Designing a minibinder against a SIMPL domain-containing protein

The target is a SIMPL domain-containing protein from Niveibacterium, or possibly one domain of it: MKPLQSLLIAAACVAAPAWGQTAAPAAPSVPTIDLSVESSRAATNDLQRAVVYVEASDANLNALTNRVNQTINRGLATAKSATAVKVRSGNSSTWPNYVRNSQKIESWRMRSELLLESRDSAALSELLGKLQGDFALGQISFAPSVETRRKAEDEAIVDALAAFKARAELAANALGRKYRIRHVAINTNQSFRPMPMPAARAAVMSAASDSGAPAMEAGETQLNVIATGTIELQ

The starting design is an 85-residue minibinder: MKTKEEIFEEFIKKNGFSPEVKEELRKAYEEYVEEDPERSERFFKIIEAIKDLFEDDDDSEEYFSLYRKDGKFQLIFHDIPKEEQ

Co-folded model of the target and the binder:
């Protein structure tokens, strides 16, 4: 957004010297430089996520659906007792298996998931143990919690503003000019890469680390912030 | 114990912001801490970093607008309006 468009017009119009007798030269524009800088901060992966699933087959679709849904409902009920773990239903898919060389359906297969997340790794490990009778563990991964991500992003914003200033000074000094900042925009493009673990090993390691001496670290996610903007040369 | 508003007023006084900038900062501050009350100290660090983008000329006055929406953070600097133009 440009303030004072009338000022731009006035500044652009004034340059002609008194002795110009031909068509006036085009009004000069104020020179500008567009700048882009990037900063990053690591955010600790303090949020643990797990996917558990039930998968079954049956020739009778209604019996299959009822059995899988009952299992999901038991899992949700079990998870309600773990108040430190957030639980929700995930993907649910049903598809036919055909008789060979035929369009006749031989049986049905169904897979349904529960999605679990917690900042409390002991609580999640305990819940996974309770769910092992009905569910298979599909995946465990780690990510920054919302709070941890916001802190790292806010710190990266400060770093990006400082880097933008340094880049502006460098560019202006190289041209022997002073400058003023016209605008700056901060873009928090979230690209983080959680540190996933193999599901079976992660479940065992989580149960073992309940002993109060964790032997592993969840890792960190790199959060990038980009500052873009324009400076005016003075 | 200082209230949220007392902390904000001290910050404004410490930095000498104009009344127009103070009103824009108050709006941004309220939106920022509504999302996460623990962000108030980080808000002030961000605003101080923005102020550091100004030239160190004691005779300068600078106006800016701070916008935040959908994870984007935009700062636009304005010329100070002159009454006598």
């Amino acid at each position: 957004m440009k303030p004072l468009q009338s000022l731009l017009i006035a500044a652009a119009c004034v340059a002609a010297p008194a002795w110009g007798q031909t068509a006036a030269p085009a009004a000069p524009s104020v020179p500008t430089i567009d700048l882009s800088v990037e900063s990053s901060r690591a955010a600790t992966n303090d949020l643990q996520r797990a996917v558990v699933y039930v998968e079954a087959s049956d020739a009778n679709l209604n019996a299959l659906t009822n059995r899988v849904n009952q299992t999901i409902n038991r899992g949700l009920a079990t998870a309600k007792s773990a108040t430190a773990v957030k639980v929700r239903s995930g993907n649910s898919s049903t598809w036919p298996n055909y008789v060979r060389n035929s369009q006749k359906i031989e049986s049905w297969r169904m897979r349904s998931e529960l999605l679990l997340e917690s900042r409390d790794s002991a609580a999640l490990s305990e819940l996974l143990g309770k769910l092992q009778g009905d569910f298979a563990l599909g995946q465990i991964s780690f990510a920054p919690s919302v709070e941890t991500r916001r802190k790292a992003e806010d710190e990266a914003i400060v770093d990006a503003l400082a880097a933008f200033k340094a880049r502006a000074e460098l560019a202006a000094n190289a041209l022997g000019r002073k400058y003023r900042i016209r605008h700056v925009a901060i873009n928090t493009n979230q690209s983080f890469r959680p540190m996933p673990m193999p599901a079976a090993r992660a479940a065992v390691m989580s149960a073992a680390s309940d002993s109060g001496a964790p032997a592993m670290e969840a890792g960190e996610t790199q959060l990038n912030v980009i500052a873009t903007g324009t400076i005016e040369l003075q | 114990m200082k209230t949220k508003e007392e902390i904000f007023e001290e910050f404004i006084k410490k930095n000498g912001f104009s009344p127009e900038v103070k009103e824009e900062l108050r709006k941004a501050y309220e939106e920022y801490v509504e999302e996460d009350p623990e962000r108030s100290e980080r808000f002030f660090k961000i605003i101080e970093a923005i102020k550091d983008l100004f030239e160190d000329d004691d005779d300068s006055e600078e106006y800016f607008s701070l916008y935040r929406k959908d994870g984007k953070f935009q700062l636009i600097f304005h010329d100070i309006p002159k009454e006598e133009q």

The site joins a helical face of the target, from Arg150 to Lys165, with a strand and loop running from Arg180 to Gln190. Charged residues flank hydrophobic ones such as Ile157, Leu161 and Ile186. The binder meets this surface mainly with its second and third helices and its second strand.

All structures and outcomes here are computed, with no affinity measurements to back them. Each trial edits the working design, the best binder so far, and is compared with it.

Q: What happens with Tyr32Phe in the binder's second helix and Arg39Leu in its third?

A: Predicted binding is greatly reduced. Tyr32 hydrogen-bonds to target Asp154, and Arg39 forms a salt bridge with the same carboxylate. Neither replacement can offer that chemistry, which may explain why the variant cannot be placed reliably.

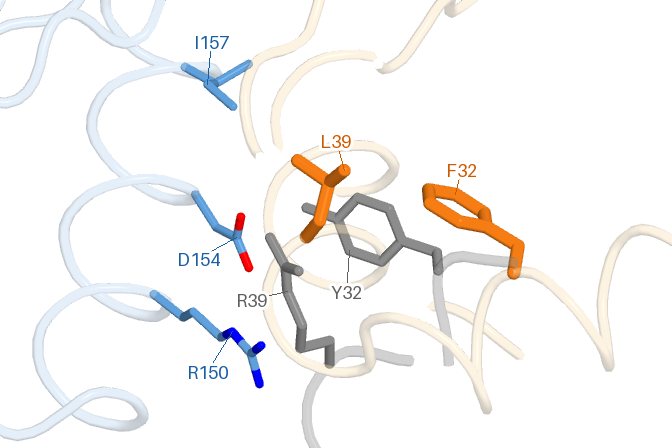
Tyr32Phe and Arg39Leu are overlaid on the earlier pose near target Arg150, Asp154 and Ile157, with old side chains gray, new ones orange and target residues blue. Here and below, any dashes link polar atoms that lie close in one sampled model; the description keeps to bonds found in a majority of the models.

Q: What if Arg39Leu comes with the loop edit Glu55Asp?

A: Computed binding goes down, and the binder's placement is uncertain. Glu55 only grazes target Tyr179, so losing the salt bridge from Arg39 to Asp154 seems the likelier cause.

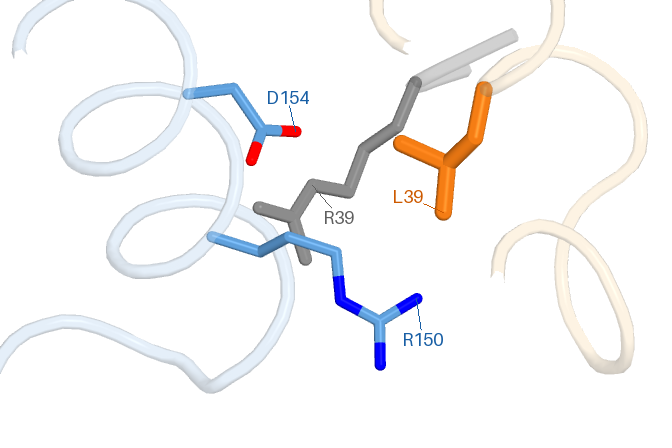
Arg39Leu is shown with target Arg150 and Asp154.

Q: How does Tyr32Leu fare with Phe73Met in the second strand?

A: The pair is expected to hurt. Leu32 has no lasting contact to replace the bond to target Asp154. Phe73 rests against target Ile157 and Ile186 and pairs with the Ile186 backbone, whereas Met73, in a shifted pose, only brushes Asn187 and Thr188. Either loss could matter.

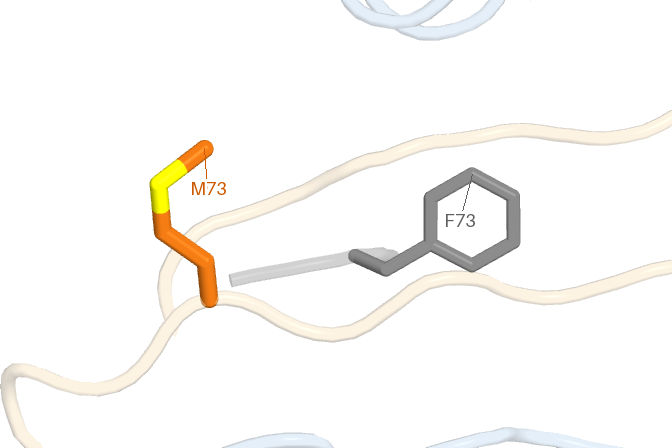
Phe73Met is shown with the old binder laid onto the new pose and no target residue near enough to draw.

Q: And Tyr32Phe with the strand edit Gln74Lys?

A: This variant is predicted to bind much more weakly. No dependable pose emerges to show whether lysine keeps the contact of Gln74 with target Ala185. Tyr32Phe again removes the hydroxyl suited to Asp154, a plausible cause that is not isolated.

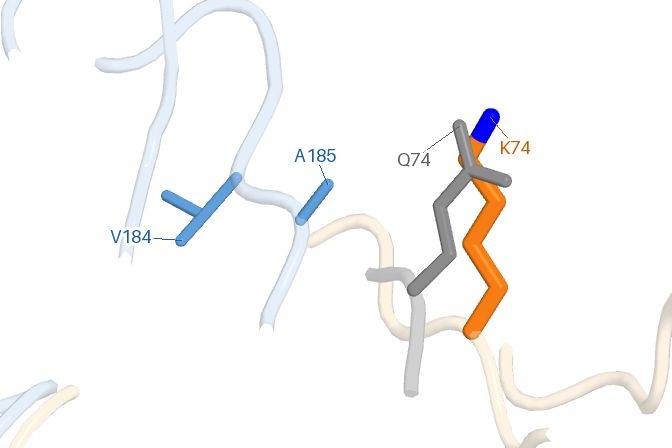
Gln74Lys is overlaid on the earlier pose beside target Val184 and Ala185.

Q: What comes of Glu55Asp with Tyr67Arg in the first strand?

A: Predicted binding is about unchanged. Neither position holds the target firmly before or after. The pose moves, trading the contact of binder Ala49 with target Val158 for contacts with target Leu7 and Leu8. The tolerance of Glu55Asp here points toward Arg39Leu as the trouble in their earlier pairing.

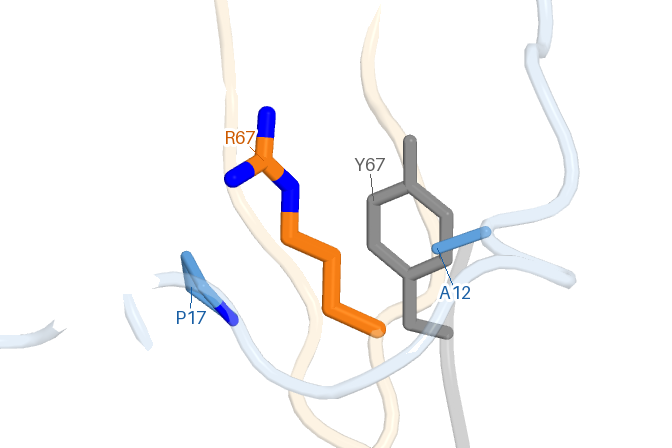
Tyr67Arg appears in the new pose with target Ala12 and Pro17.

Q: Suppose the third helix takes Arg42Met and Asp52Glu?

A: Computed binding falls sharply, leaving no trustworthy pose. Arg42 lies against target Lys151 and forms a salt bridge with Asp154, which neutral methionine cannot do. Asp52 bonds to target Lys165 through its backbone, which glutamate also has, so suspicion falls more on position 42.

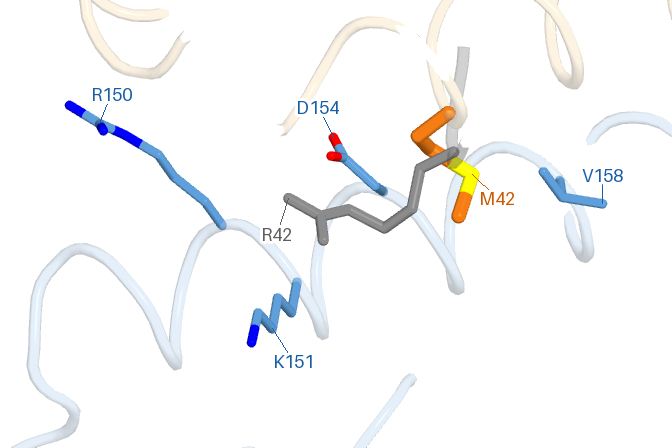
Arg42Met is shown among target Arg150, Lys151, Asp154 and Val158.

Q: What about Glu35Arg, in a loop, with Phe73Tyr?

A: These edits are expected to hurt badly. The backbone of Glu35 bonds to target Arg150, so arginine here could bring like charges together. Tyr73 would add a hydroxyl near the target's hydrophobic Ile157 and Ile186. Without a reliable pose, both explanations are conjecture.

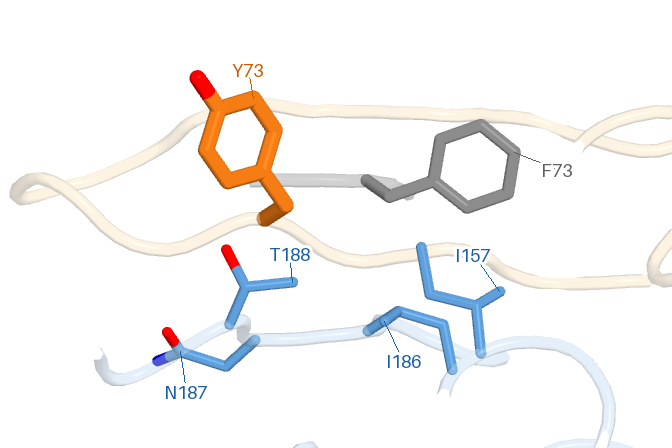
Phe73Tyr is overlaid on the earlier pose near target Ile157, Ile186, Asn187 and Thr188.

Q: How do the loop edit Asp36Asn and the strand edit Leu75Met do?

A: Predicted binding drops steeply, and the model cannot settle on a placement. Asp36 only skims target Arg150, and Leu75 bonds to target Val184 backbone to backbone. These contacts do not explain so large a loss.

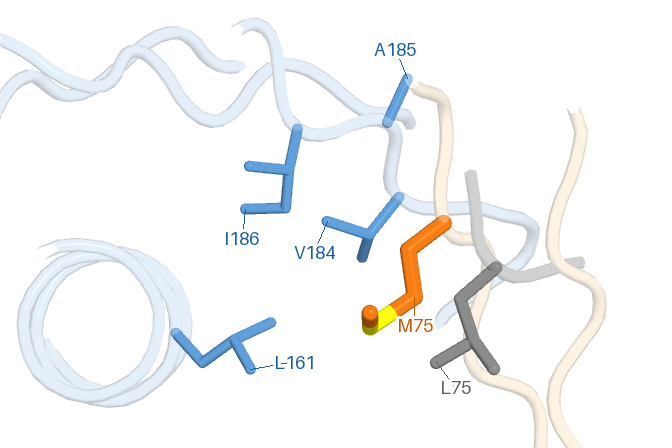
Leu75Met is overlaid on the earlier pose with target Leu161, Val184, Ala185 and Ile186.

Q: What follows from Arg39Gln with Phe77Gln in the second strand?

A: Computed binding stays about level. Gln39 gives up the salt bridge to target Asp154 but also removes a positive charge beside Arg150. Where Phe77 simply leans on target Ile181, Gln77 adds hydrogen bonds to the backbone of Ile181 and Arg182 in a shifted pose. Gains and losses may cancel.

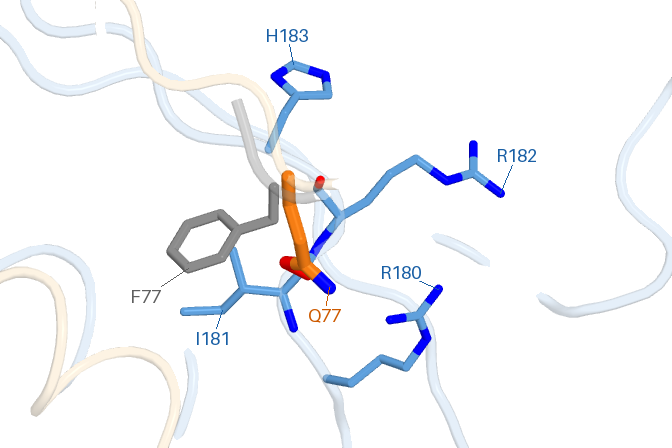
Phe77Gln appears in the new pose along target Arg180 to His183.

Q: What if the strands take Ser60Asp and Asp79Asn?

A: Predicted binding is essentially the same. The salt bridge to target Arg180 passes from binder position 79 to the previously idle position 60, while Asn79 bonds to the backbone of target Ile181 and Arg182. The pose shifts in what looks like an even exchange, and the starting sequence remains the working design.

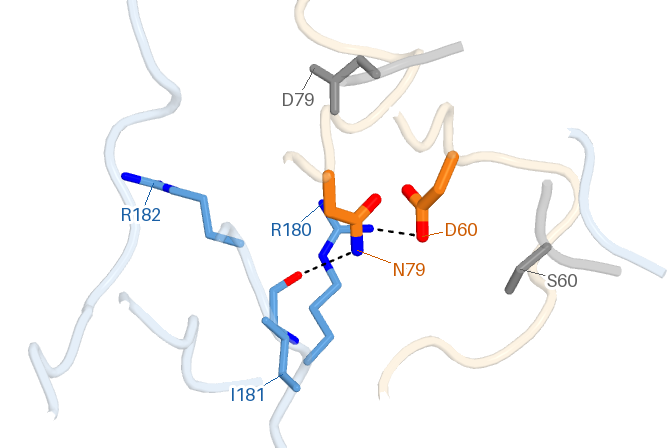
Ser60Asp and Asp79Asn appear in the new pose with target Arg180, Ile181 and Arg182.

Q: How does the second strand respond to Lys72Asn and Leu75Met?

A: Predicted binding is improved, and both edits enter the working design. Lys72 hardly reaches the target, whereas Asn72 sits against its Thr188 and Asn189. The strand pairing slides: the backbone of binder position 75 moves from Val184 to Ile186, and that of Phe73 from Ile186 to Thr188. The new alignment may fit better, but Leu75Met also belongs to an earlier losing pair, so methionine alone cannot be credited.

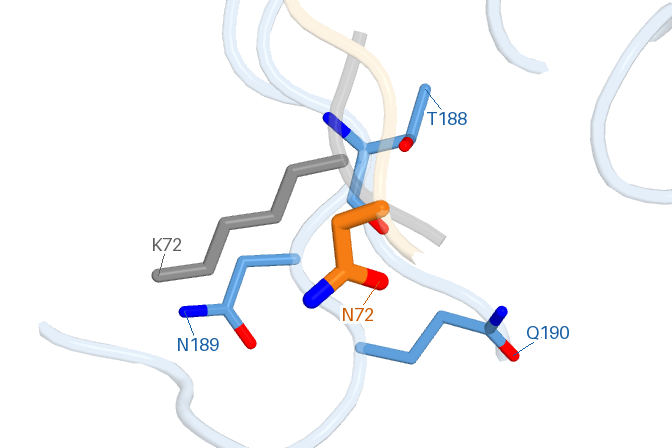
Lys72Asn appears in the new pose beside target Thr188, Asn189 and Gln190.

Q: What about Phe73Ile and Ile80Pro, in the same strand?

A: The variant is predicted to bind more weakly. The pose shifts, and Ile73 loses the backbone bonds that Phe73 makes to target Thr188. Pro80 loses only a faint contact with target Arg180, but proline lacks a backbone hydrogen-bond donor and may disturb the strand.

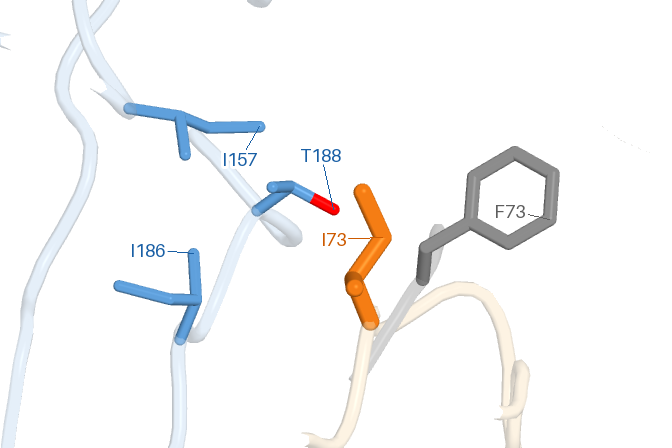
Phe73Ile is shown with target Ile157, Ile186 and Thr188.

Q: Suppose the loop edit Glu34Lys accompanies Arg39Leu?

A: Computed binding goes far down. In the working design, Glu34 forms a salt bridge with target Arg150, and Arg39 with target Glu153 and Asp154. In the altered pose, Lys34 holds nothing steadily and Leu39 merely rests on Arg150. Lost charge pairing is the probable reason.

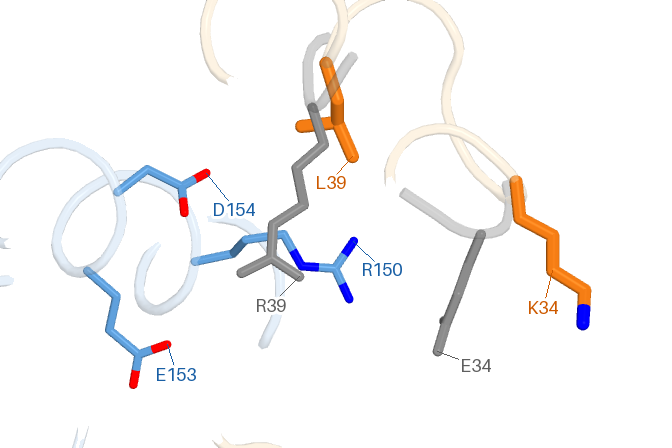
Glu34Lys and Arg39Leu are shown with target Arg150, Glu153 and Asp154.

Q: What do Met75Phe and, near the binder's end, Glu84Asn bring?

A: They are expected to help, and both join the working design. Phe75 keeps the backbone bond to target Ile186 and now also presses against that residue. Binder Ile50 reaches Ile186 too, and binder Asp36 gains a salt bridge with Arg150. Asn84 sheds both an attraction to target Arg182 and a repulsion from Glu232. Better hydrophobic burial is a reasonable inference, though the edits are not separated.

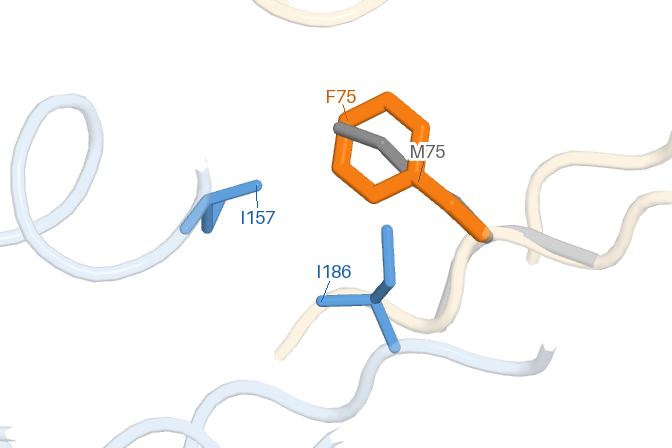
Met75Phe is shown beside target Ile157 and Ile186.

Q: How do the strand edits Ile76Ser and Pro81Tyr fare?

A: Predicted binding is reduced. Position 76 meets the target only lightly either way. Tyr81 exchanges proline's contact with target Arg182 for hydrogen bonds to Arg180 and Gln234, but the pose moves, parting binder Ile50 from Ile186, Phe54 from Arg182 and Gln74 from Asn187. The new bonds apparently fail to repay those losses.

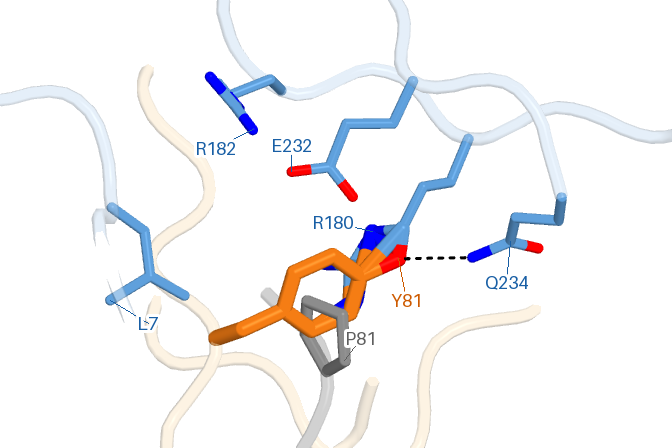
Pro81Tyr is shown with target Leu7, Arg180, Arg182, Glu232 and Gln234.

Q: What happens when Phe73Ile is paired with Phe77Arg?

A: A large fall in computed binding follows. The backbone of binder position 73 slips from target Thr188 to Ile186, and that of position 77 from Val184 to Arg182, leaving Arg77 near the like charge of target Arg180. Binder Glu34 and Asp36 also lose their salt bridges to Arg150, so the cost may be spread across the interface.

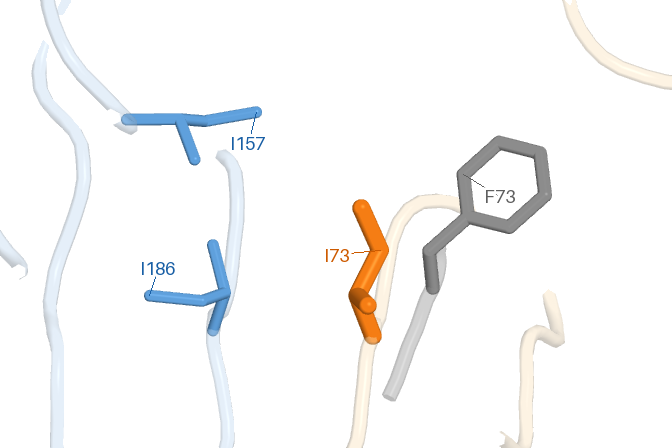
Phe73Ile appears in the new pose with target Ile157 and Ile186.

Q: And Gln74Glu together with Phe75Met?

A: Weaker binding is predicted. Binder position 74 switches its hydrogen bond from target Asn187 to His183, and position 75 pairs with Val184 instead of Ile186. Salt bridges appear from binder Glu62 to target Arg180 and Arg182, but those to Arg150 vanish. The result fits a preference for phenylalanine at 75, though Gln74Glu may contribute.

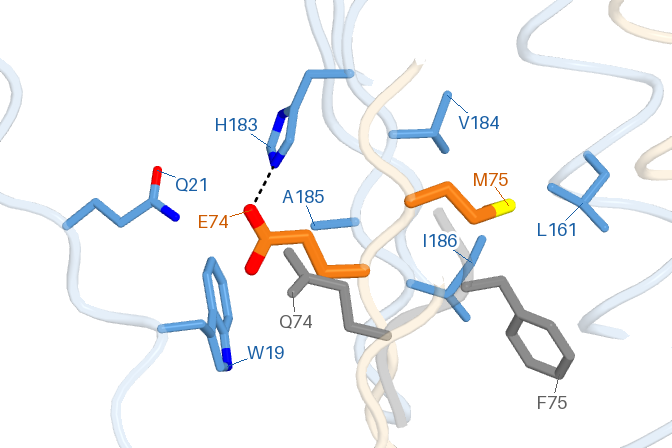
Gln74Glu and Phe75Met appear in the new pose near target Leu161 and His183 to Ile186.

The best design overall carries Lys72Asn, Leu75Phe (by way of methionine) and Glu84Asn. It has a confidently modelled interface and is predicted to bind far more tightly than the start: MKTKEEIFEEFIKKNGFSPEVKEELRKAYEEYVEEDPERSERFFKIIEAIKDLFEDDDDSEEYFSLYRKDGNFQFIFHDIPKENQ

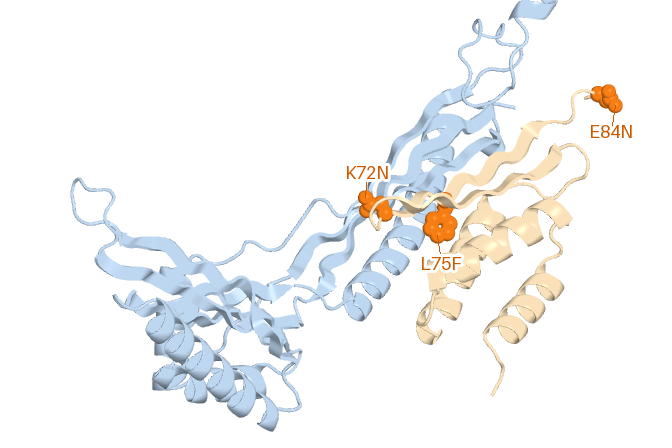
The final complex is shown with the target pale blue, the binder pale orange and side chains that differ from the start as orange spheres.

On the target's helical face, the predictions favor complementary polar chemistry. Binder Tyr32, Arg39 and Arg42 surround target Asp154, with Arg39 also reaching Glu153, while acidic binder residues at 34 and 36 meet Arg150. Nearby, the binder's hydrophobic Ile46, Ala49, Ile50, Leu53 and Phe54 cover target Ile157, Leu161, Ile181 and Ile186.

Along the target's strand, they favor backbone pairing of binder positions 73, 75, 77 and 79 with Thr188, Ile186, Val184 and Arg182, respectively. The preferred combination has neutral amides at 72 and 74, phenylalanines at 73 and 75, and acidic side chains such as Asp57 and Asp79 facing target Arg180.

Because edits come in pairs, warnings about single positions are inferences. The predictions disfavor removing the hydroxyl at binder position 32, putting hydrophobic residues at 39 or 42, making 34 or 35 positive, and replacing Phe73, although glutamines at 39 and 77 are tolerated together. Above all, they favor a binder that holds the charged helical face and the strand alignment at once, over one that gains a local bond while slipping out of that arrangement.